The starting design is a 92-residue minibinder that lays its first helix and first strand against the target, an IstB-like ATP-binding domain-containing protein from a marine sediment metagenome. All structures and outcomes here are computed predictions, with no binding measured.

Target sequence: MRPKATRQHFEQFLKDCEAGGAPHLLLTGRPGVGKSHLSVAAYRWMVRRVGTVQALWLNVPDFCDKVKASYGDNTYNPMQDYEEARRLVVLDDLFGRVLTTHEGQQIVYRLIDIAYQNGAGMLITMNQSPQELTAALPPHELSRVLAGASIVPMEAEQDWRRR

Starting design: MDLLQRVFLLVLSLLFDLRDSRKDLDFIFVFNFERDEETGRITLKVEVFVFDNEGDGPIKAFDFEFTFDENSGTFDEEEIRKKIEEIKKELD

Co-folded model of the target and the binder:
């Protein structure tokens, strides 16, 4: 029922990505509602169709840690794989703790810019409220994320059904 | 906070309030912005798709837009609030 409506839209989003469109999908809601699980499912679906070069999945906090760890090592560039994805880029937990620092903000803005320039579909998962989302992005980045964007607020089916 | 951010925040906050008032329904919100570079006019287009737990498609769909002048730094907040209230009434 509730997963059915979300699933149908989610499937159309993926088909649009596969066709070379650049749709954006933002999954919002509290931690534990299944956003990350769905993001992994999206990635696996796309990889089976277009391969691992054209689709990318990132846990954004972990990726930002990798970028920071790469400083001073000129043989390691974690951004390299990101520059190739043309169908789907999944940014899991985009607006989490990484946005509390200037450095984390700059990495996030660069991820958004690269995905937008590549014409890739973006699937973003986030726990943040509207207030937090709009405060986290400067106007340029906000307009890029919102270009052709669907926002799907998710509720934990298991949580409300068990109660 | 710049004008685009303020408009988006108001619209999205009101839509989330609508969603919270109707936990029996599912919602999908679709946003798009168009900028007229010659005039500085920005058009925010918003679609709201409403689903129940029975059908294959939305039970209701709403399509509206707001236009504002980037250079003026202001927008008609009451117009936005009225539109969202109309949607709430149609879902009763």
């Amino acid at each position: 029922m509730r997963p059915k409506a979300t699933r149908q839209h989610f499937e159309q989003f993926l088909k649009d990505c596969e066709a070379g469109g650049a749709p954006h999908l933002l999954l919002t809601g509290r931690p534990g509602v299944g956003k990350s699980h769905l993001s992994v499912a999206a990635y696996r679906w796309m990889v089976r169709r277009v391969g691992t070069v054209q689709a990318l999945w990132l846990n954004v906090p972990d990726f930002c840690d990798k970028v920071k760890a790469s400083y001073g090592d000129n043989t390691y560039n974690p951004m390299q794989d990101y520059e190739e994805a043309r169908r789907l880029v999944v940014l899991d937990d985009l607006f989490g703790r990484v946005l509390t620092t200037h450095e984390g903000q700059q990495i996030v803005y660069r991820l958004i810019d690269i995905a937008y320039q590549n014409g890739a579909g973006m699937l973003i998962t986030m726990n943040q409220s509207p207030q937090e989302l709009t405060a986290a992005l400067p106007p340029h980045e906000l307009s890029r994320v919102l270009a052709g964007a669907s926002i799907v607020p998710m509720e934990a089916e298991q949580d409300w059904r068990r109660r | 906070m710049d004008l685009l951010q303020r408009v988006f925040l108001l619209v999205l906050s009101l839509l989330f309030d609508l969603r919270d008032s109707r936990k029996d329904l599912d919602f999908i919100f679709v946003f798009n912005f168009e900028r007229d570079e010659e005039t500085g006019r920005i058009t925010l287009k918003v679609e709201v798709f409403v689903f129940d737990n029975e059908g294959d498609g939305p039970i209701k769909a709403f399509d509206f837009e707001f236009t504002f002048d980037e250079n003026s730094g202001t927008f008609d907040e009451e117009e936005i609030r009225k539109k969202i209230e109309e949607i709430k009434k149609e879902l009763d």

On the binder's helix, Phe8, Leu9, Leu12 and Phe16 cover a largely nonpolar target surface that includes Pro130, Leu133, Leu142, Leu146 and Ile151. On its strand, Phe29 and Phe31 pair through their backbones with target Ile151 and Ala149. Each design is made from, and compared with, the best so far, called the template. Edits always refer to the binder.

Design 1 combines the helix edits Gln5Met and Leu12Tyr and comes out far behind in the prediction. Methionine cannot reproduce the glutamine's hydrogen bonds to the backbone of target Thr134 and Leu137. Tyrosine still meets target Pro130 and Ile151, but with more bulk. Either change could be responsible.

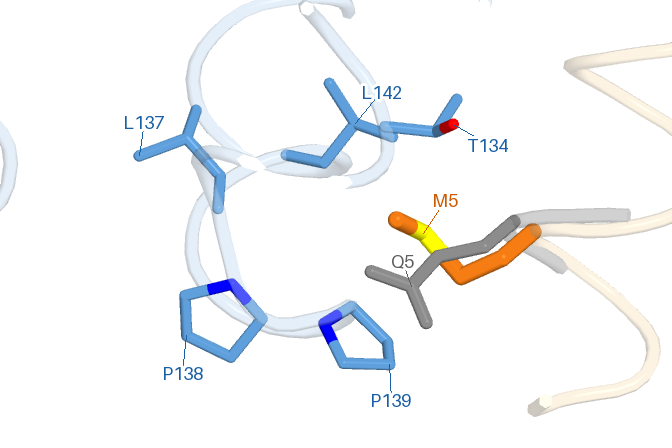
Gln5Met beside target Thr134, Leu137 and Pro139, with the old side chain gray, the new one orange and target residues blue. Only one of the repeated predictions is pictured each time, with dashes for its possible hydrogen bonds; only those that persist from model to model count as bonds in the text.

Design 2, with Asp26Ser and Asn53Lys, is less likely to bind, by the model. Strand residue 26 gives up a salt bridge to target Arg2, and both new side chains only graze target Pro3. Some packing by binder Phe8 and Leu9 also disappears, which may contribute.

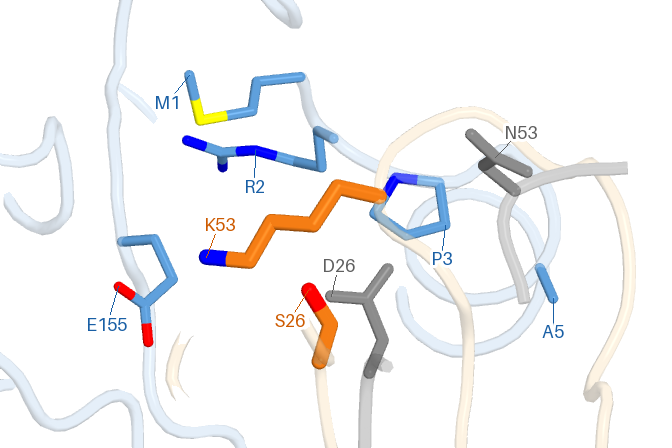
Asp26Ser and Asn53Lys near target Arg2 and Pro3.

For Phe8Arg and Leu12Lys, in design 3, the predicted effect is strongly negative. The model can no longer place the binder reliably. The original helix residues cover target Pro130, Leu133, Leu142, Leu146 and Ile151, where burying two positive charges would probably be costly.

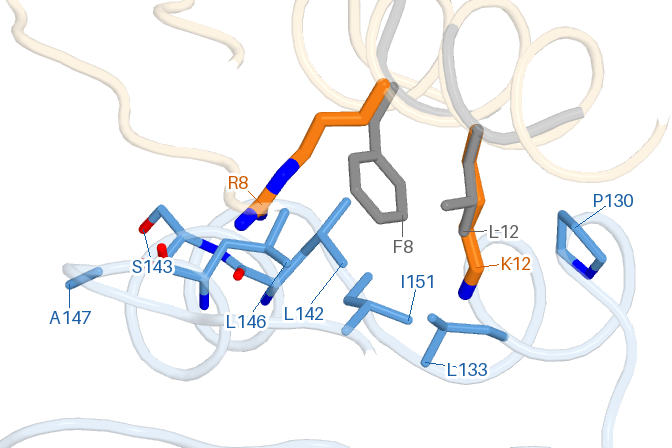
Phe8Arg and Leu12Lys, laid onto the template's pose, near target Pro130, Leu142 and Leu146.

Ser13Arg and Phe29Pro put design 4 far behind in the prediction. The helix arginine finds no lasting partner, while the proline loses the backbone hydrogen bond to target Ile151 and the contact with target Pro153. Lacking an amide hydrogen, proline plausibly disrupts the strand pairing.

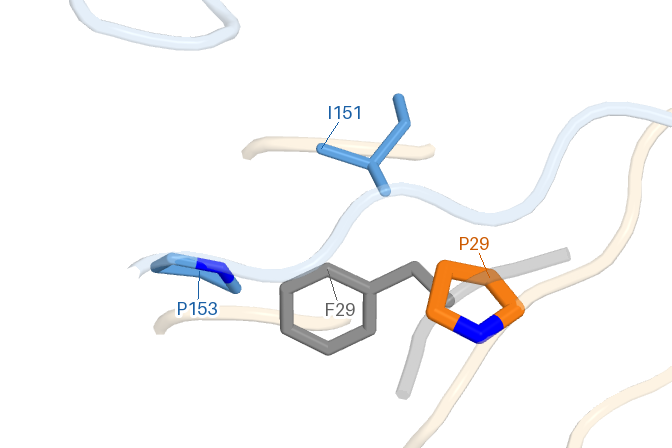
Phe29Pro opposite target Ile151 and Pro153.

Design 5 carries Phe8Ile and Phe31Tyr and comes out about level in the prediction. Isoleucine loses target Leu133 but still reaches target Thr134, Leu142 and Leu146. Tyrosine leaves target Ile151, while its backbone bonds to target Gly148 as well as Ala149. Both edits may be tolerated, or their effects may cancel. Neither is kept.

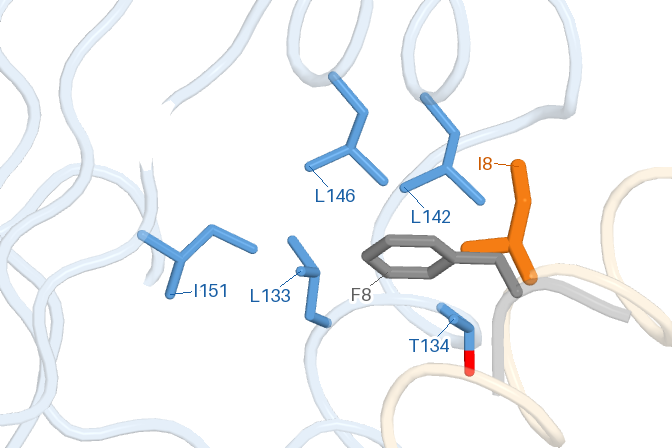
Phe8Ile among target Leu133, Thr134, Leu142 and Leu146.

With Phe16Tyr and Lys23Tyr, design 6 is about as likely to bind as the template, by the model. On the helix, Tyr16 trades contact with target Ile151 for a hydrogen bond to target Thr28. Loop residue 23 loses its backbone hydrogen bond to target Arg2. The template is unchanged.

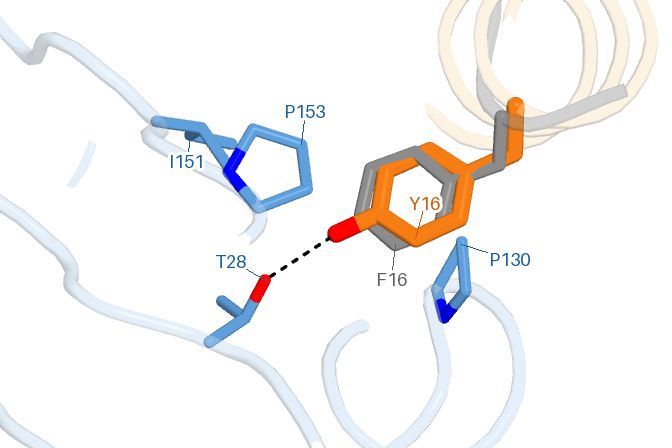
Phe16Tyr with target Thr28, Pro130, Ile151 and Pro153.

Design 7 introduces Asp2Pro and Phe16Leu, and the predicted effect is strongly negative. Loop residue 2 still rests on target Pro139, but the smaller Leu16 no longer reaches target Ile151. Tyrosine loses that contact too, so its ring or added hydrogen bond may supply something leucine lacks. The proline could also be at fault.

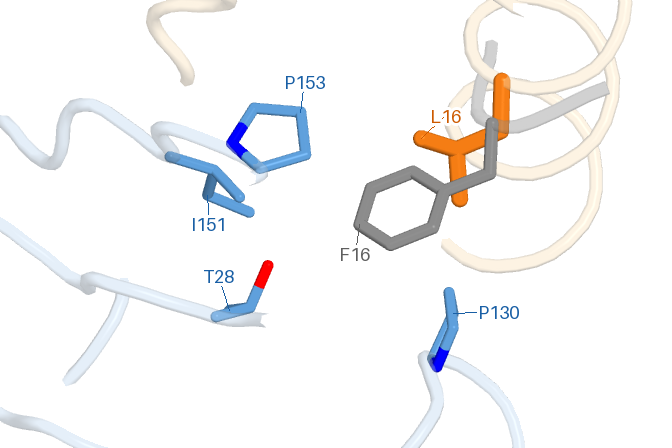
Phe16Leu facing target Pro130, Ile151 and Pro153.

Lys23Gly and Phe31Lys make design 8 much less likely to bind, by the model. No dependable bound arrangement emerges. Lysine brings a charge to where a ring lay against target Ile151, and glycine may loosen the loop that reached target Arg2.

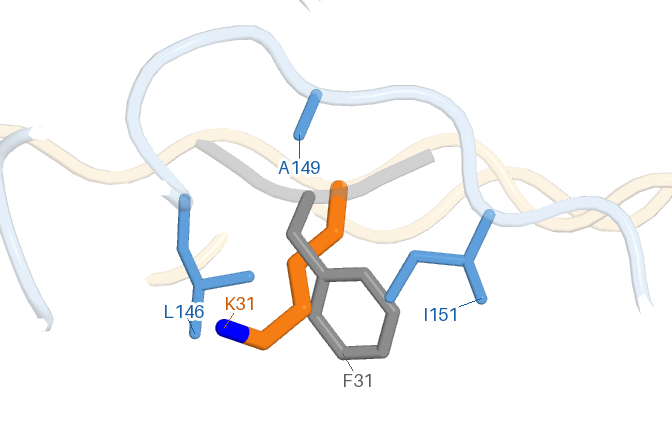
Phe31Lys near target Leu146, Ala149 and Ile151.

Design 9, carrying Ile28Gln and Asp56Asn, comes out behind in the prediction. On the strand, Gln28 gains a hydrogen bond to target His9 but loses target Val152. Loop residue 56 exchanges its salt bridge to target Lys4 for a hydrogen bond. The new polar contacts apparently do not repay these losses.

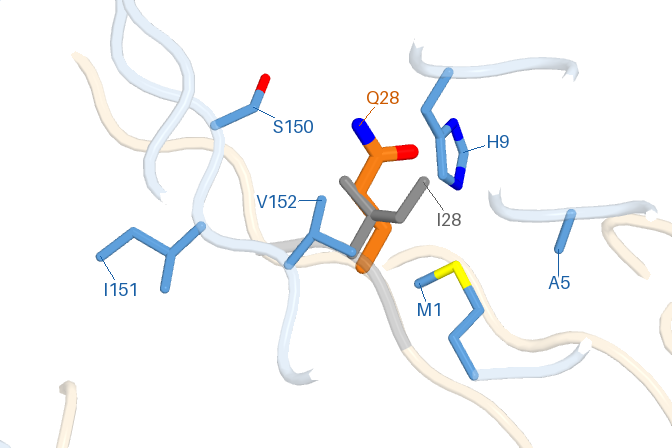
Ile28Gln beside target His9 and Val152.

Design 10, carrying Phe33Val and Glu54Asp, comes out ahead in the prediction. Valine preserves the contact with target Leu146, loop residue 54 has no stable partner in either form, and binder Gln5 adds packing against target Thr134. Valine's preference for strands may help, but the contacts offer little explanation. This becomes the template.

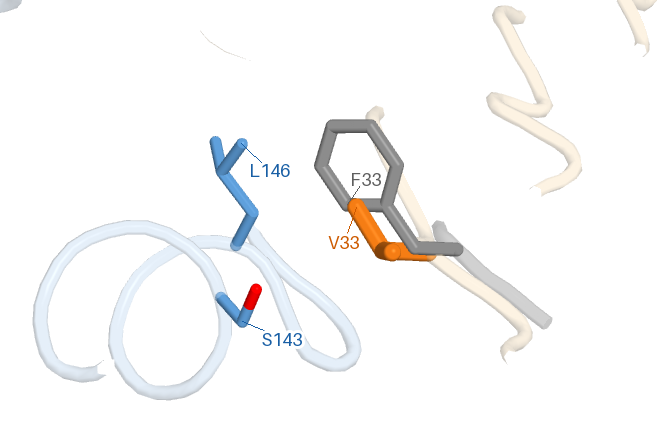
Phe33Val next to target Ser143 and Leu146.

In design 11, Phe29Lys and Phe31Leu have a strongly negative predicted effect. Backbone pairing survives, but residue 29 loses its packing against target Pro153, and residue 31 against target Leu146 and Ile151. This suggests that the paired strand also needs side-chain support.

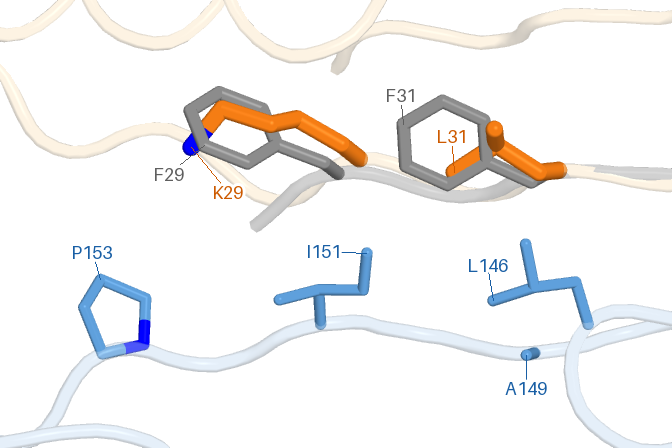
Phe29Lys and Phe31Leu with target Leu146, Ile151 and Pro153.

Design 12 combines Gln5Val, Ile28Trp and Asn53Tyr and is much less likely to bind, by the model. Tryptophan spreads onto target Thr6, Phe10, Leu25 and Ser150, and the loop tyrosine reaches target Trp160. Valine, however, cannot hydrogen-bond to the backbone of target Thr134 and Leu137 as glutamine does. That loss, shared with design 1, may outweigh the added packing.

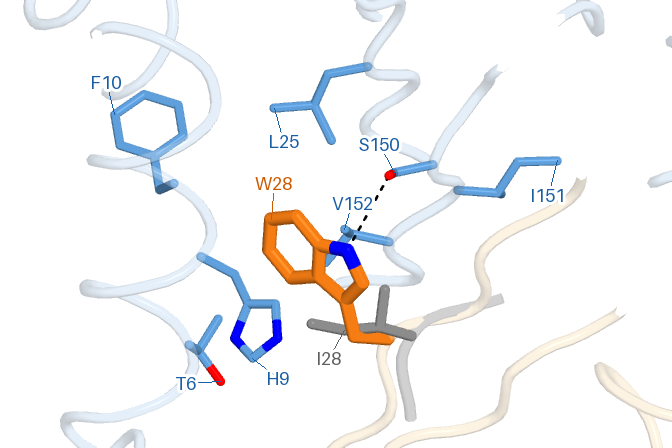
Ile28Trp among target His9, Phe10, Leu25, Ser150 and Val152.

For Arg19Glu, Lys23Tyr and Gly57Glu, in design 13, the predicted effect is positive. Tyr23 lies against target Arg163, while Glu57, also in a loop, makes no persistent contact. On the helix, Glu19 touches target Pro153 but replaces a salt bridge to target Glu155 with a nearby like charge, so the contacts do not readily explain the gain. All three edits pass into the template.

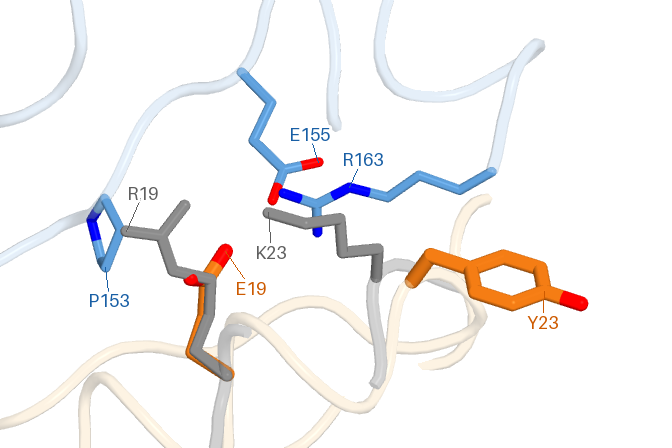
Arg19Glu and Lys23Tyr near target Pro153, Glu155 and Arg163.

Asp2Asn and Asp26Asn make design 14 more likely to bind, by the model. The two residues keep their respective contacts with target Pro139 and Pro3, and binder Leu4 now meets target Ser143. Residue 26 has no salt bridge left to lose in this template. Reducing the acidic binder's charge might help, though neither edit is tested alone. Both are carried forward.

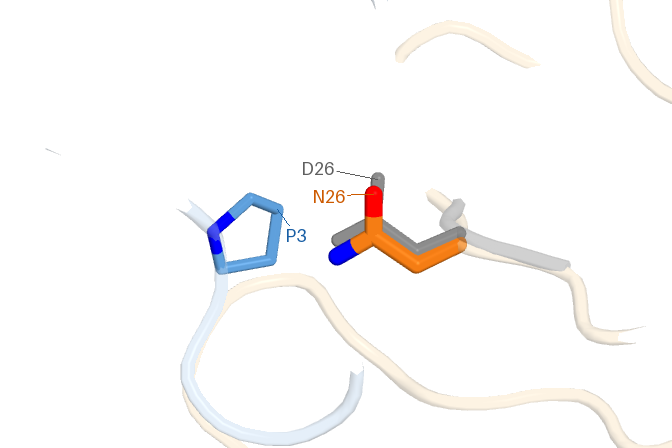
Asp26Asn beside target Pro3.

Design 15, with the strand edits Phe27Leu and Phe29His, falls far behind in the prediction. Phe27 has only a glancing contact to lose. His29 keeps the backbone bond to target Ile151 but loses target Pro153, as lysine does, again suggesting a need for a nonpolar ring here.

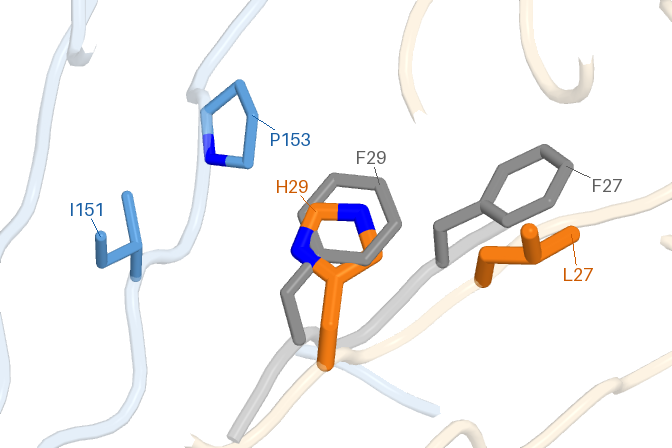
Phe27Leu and Phe29His opposite target Ile151 and Pro153.

The predicted effect of Arg22Phe and Val30Lys, in design 16, is negative. Loop residue 22 stays without a regular partner. Lys30 makes fuller contact with target Ser150, but binder Phe8 and Phe16 lose target Thr134 and Thr28, respectively. Lysine may also support the strand less well than valine.

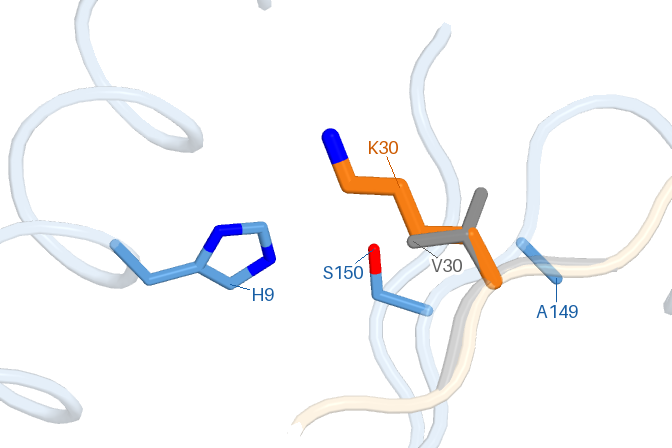
Val30Lys near target His9, Ala149 and Ser150.

In design 17, Glu19Lys, Tyr23Lys and Arg35Thr leave the prediction essentially unchanged. Lys19 removes the like charge near target Glu155, the backbone of Lys23 bonds to target Arg163, and strand residue 35 sheds only marginal contacts. Binder Gln5 loses its hydrogen bond to target Thr134, perhaps offsetting the gains. The template stands.

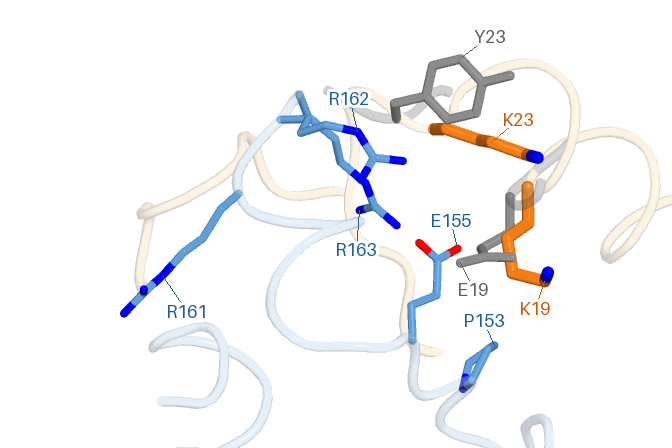
Glu19Lys and Tyr23Lys with target Pro153, Glu155 and Arg163.

Design 18 brings together Arg35Phe, Phe51Trp and Gly55Tyr and is less likely to bind, by the model. Phe35 only brushes target Ser143, and Trp51, on the second strand, meets target Ala5 just as phenylalanine does. Tyr55 loses the backbone hydrogen bond to that alanine, which may require a loop shape that suits glycine.

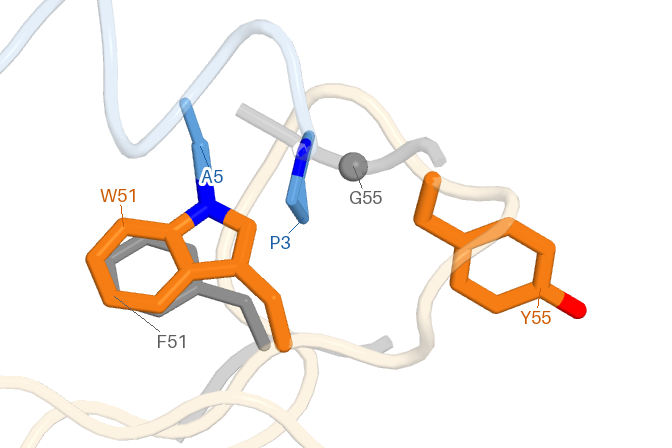
Phe51Trp and Gly55Tyr beside target Pro3 and Ala5.

The best overall is design 14, which has a confidently modelled interface and comes out far ahead of the start in the prediction. It carries Asp2Asn, Arg19Glu, Lys23Tyr, Asp26Asn, Phe33Val, Glu54Asp and Gly57Glu.

Final design: MNLLQRVFLLVLSLLFDLEDSRYDLNFIFVFNVERDEETGRITLKVEVFVFDNDGDEPIKAFDFEFTFDENSGTFDEEEIRKKIEEIKKELD

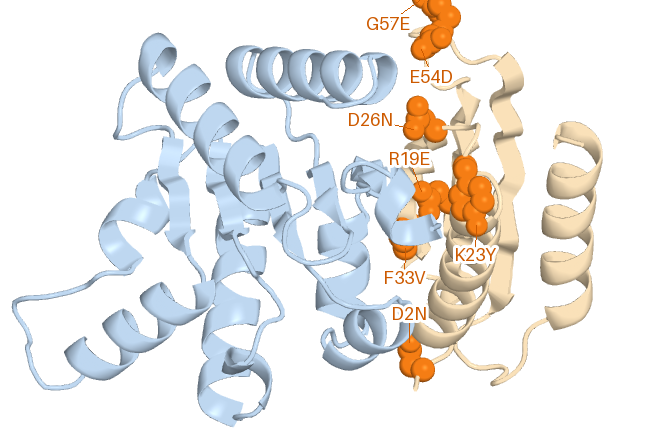
The final complex, with the target pale blue, the binder pale orange and side chains that differ from the start as orange spheres.

Against this target, the predictions favor a nonpolar helix face beside a paired strand. On the binder's helix, that means glutamine at 5 to bond with the backbone of target Thr134 and Leu137, hydrophobic residues at 8, 9 and 12, and probably an aromatic ring at 16. On its strand, they favor backbone pairing with target Gly148, Ala149 and Ile151, supported by phenylalanine at 29, an aromatic residue at 31 and branched nonpolar residues at 28, 30 and 33. Glycine appears to suit loop position 55.

Because the edits come in groups, these preferences are inferences. The predicted gains arise around the rim, with the central residues intact. The predictions weigh against charges in the nonpolar core, proline in the paired strand, and extra bulk that comes at the expense of hydrogen bonds to the target's backbone.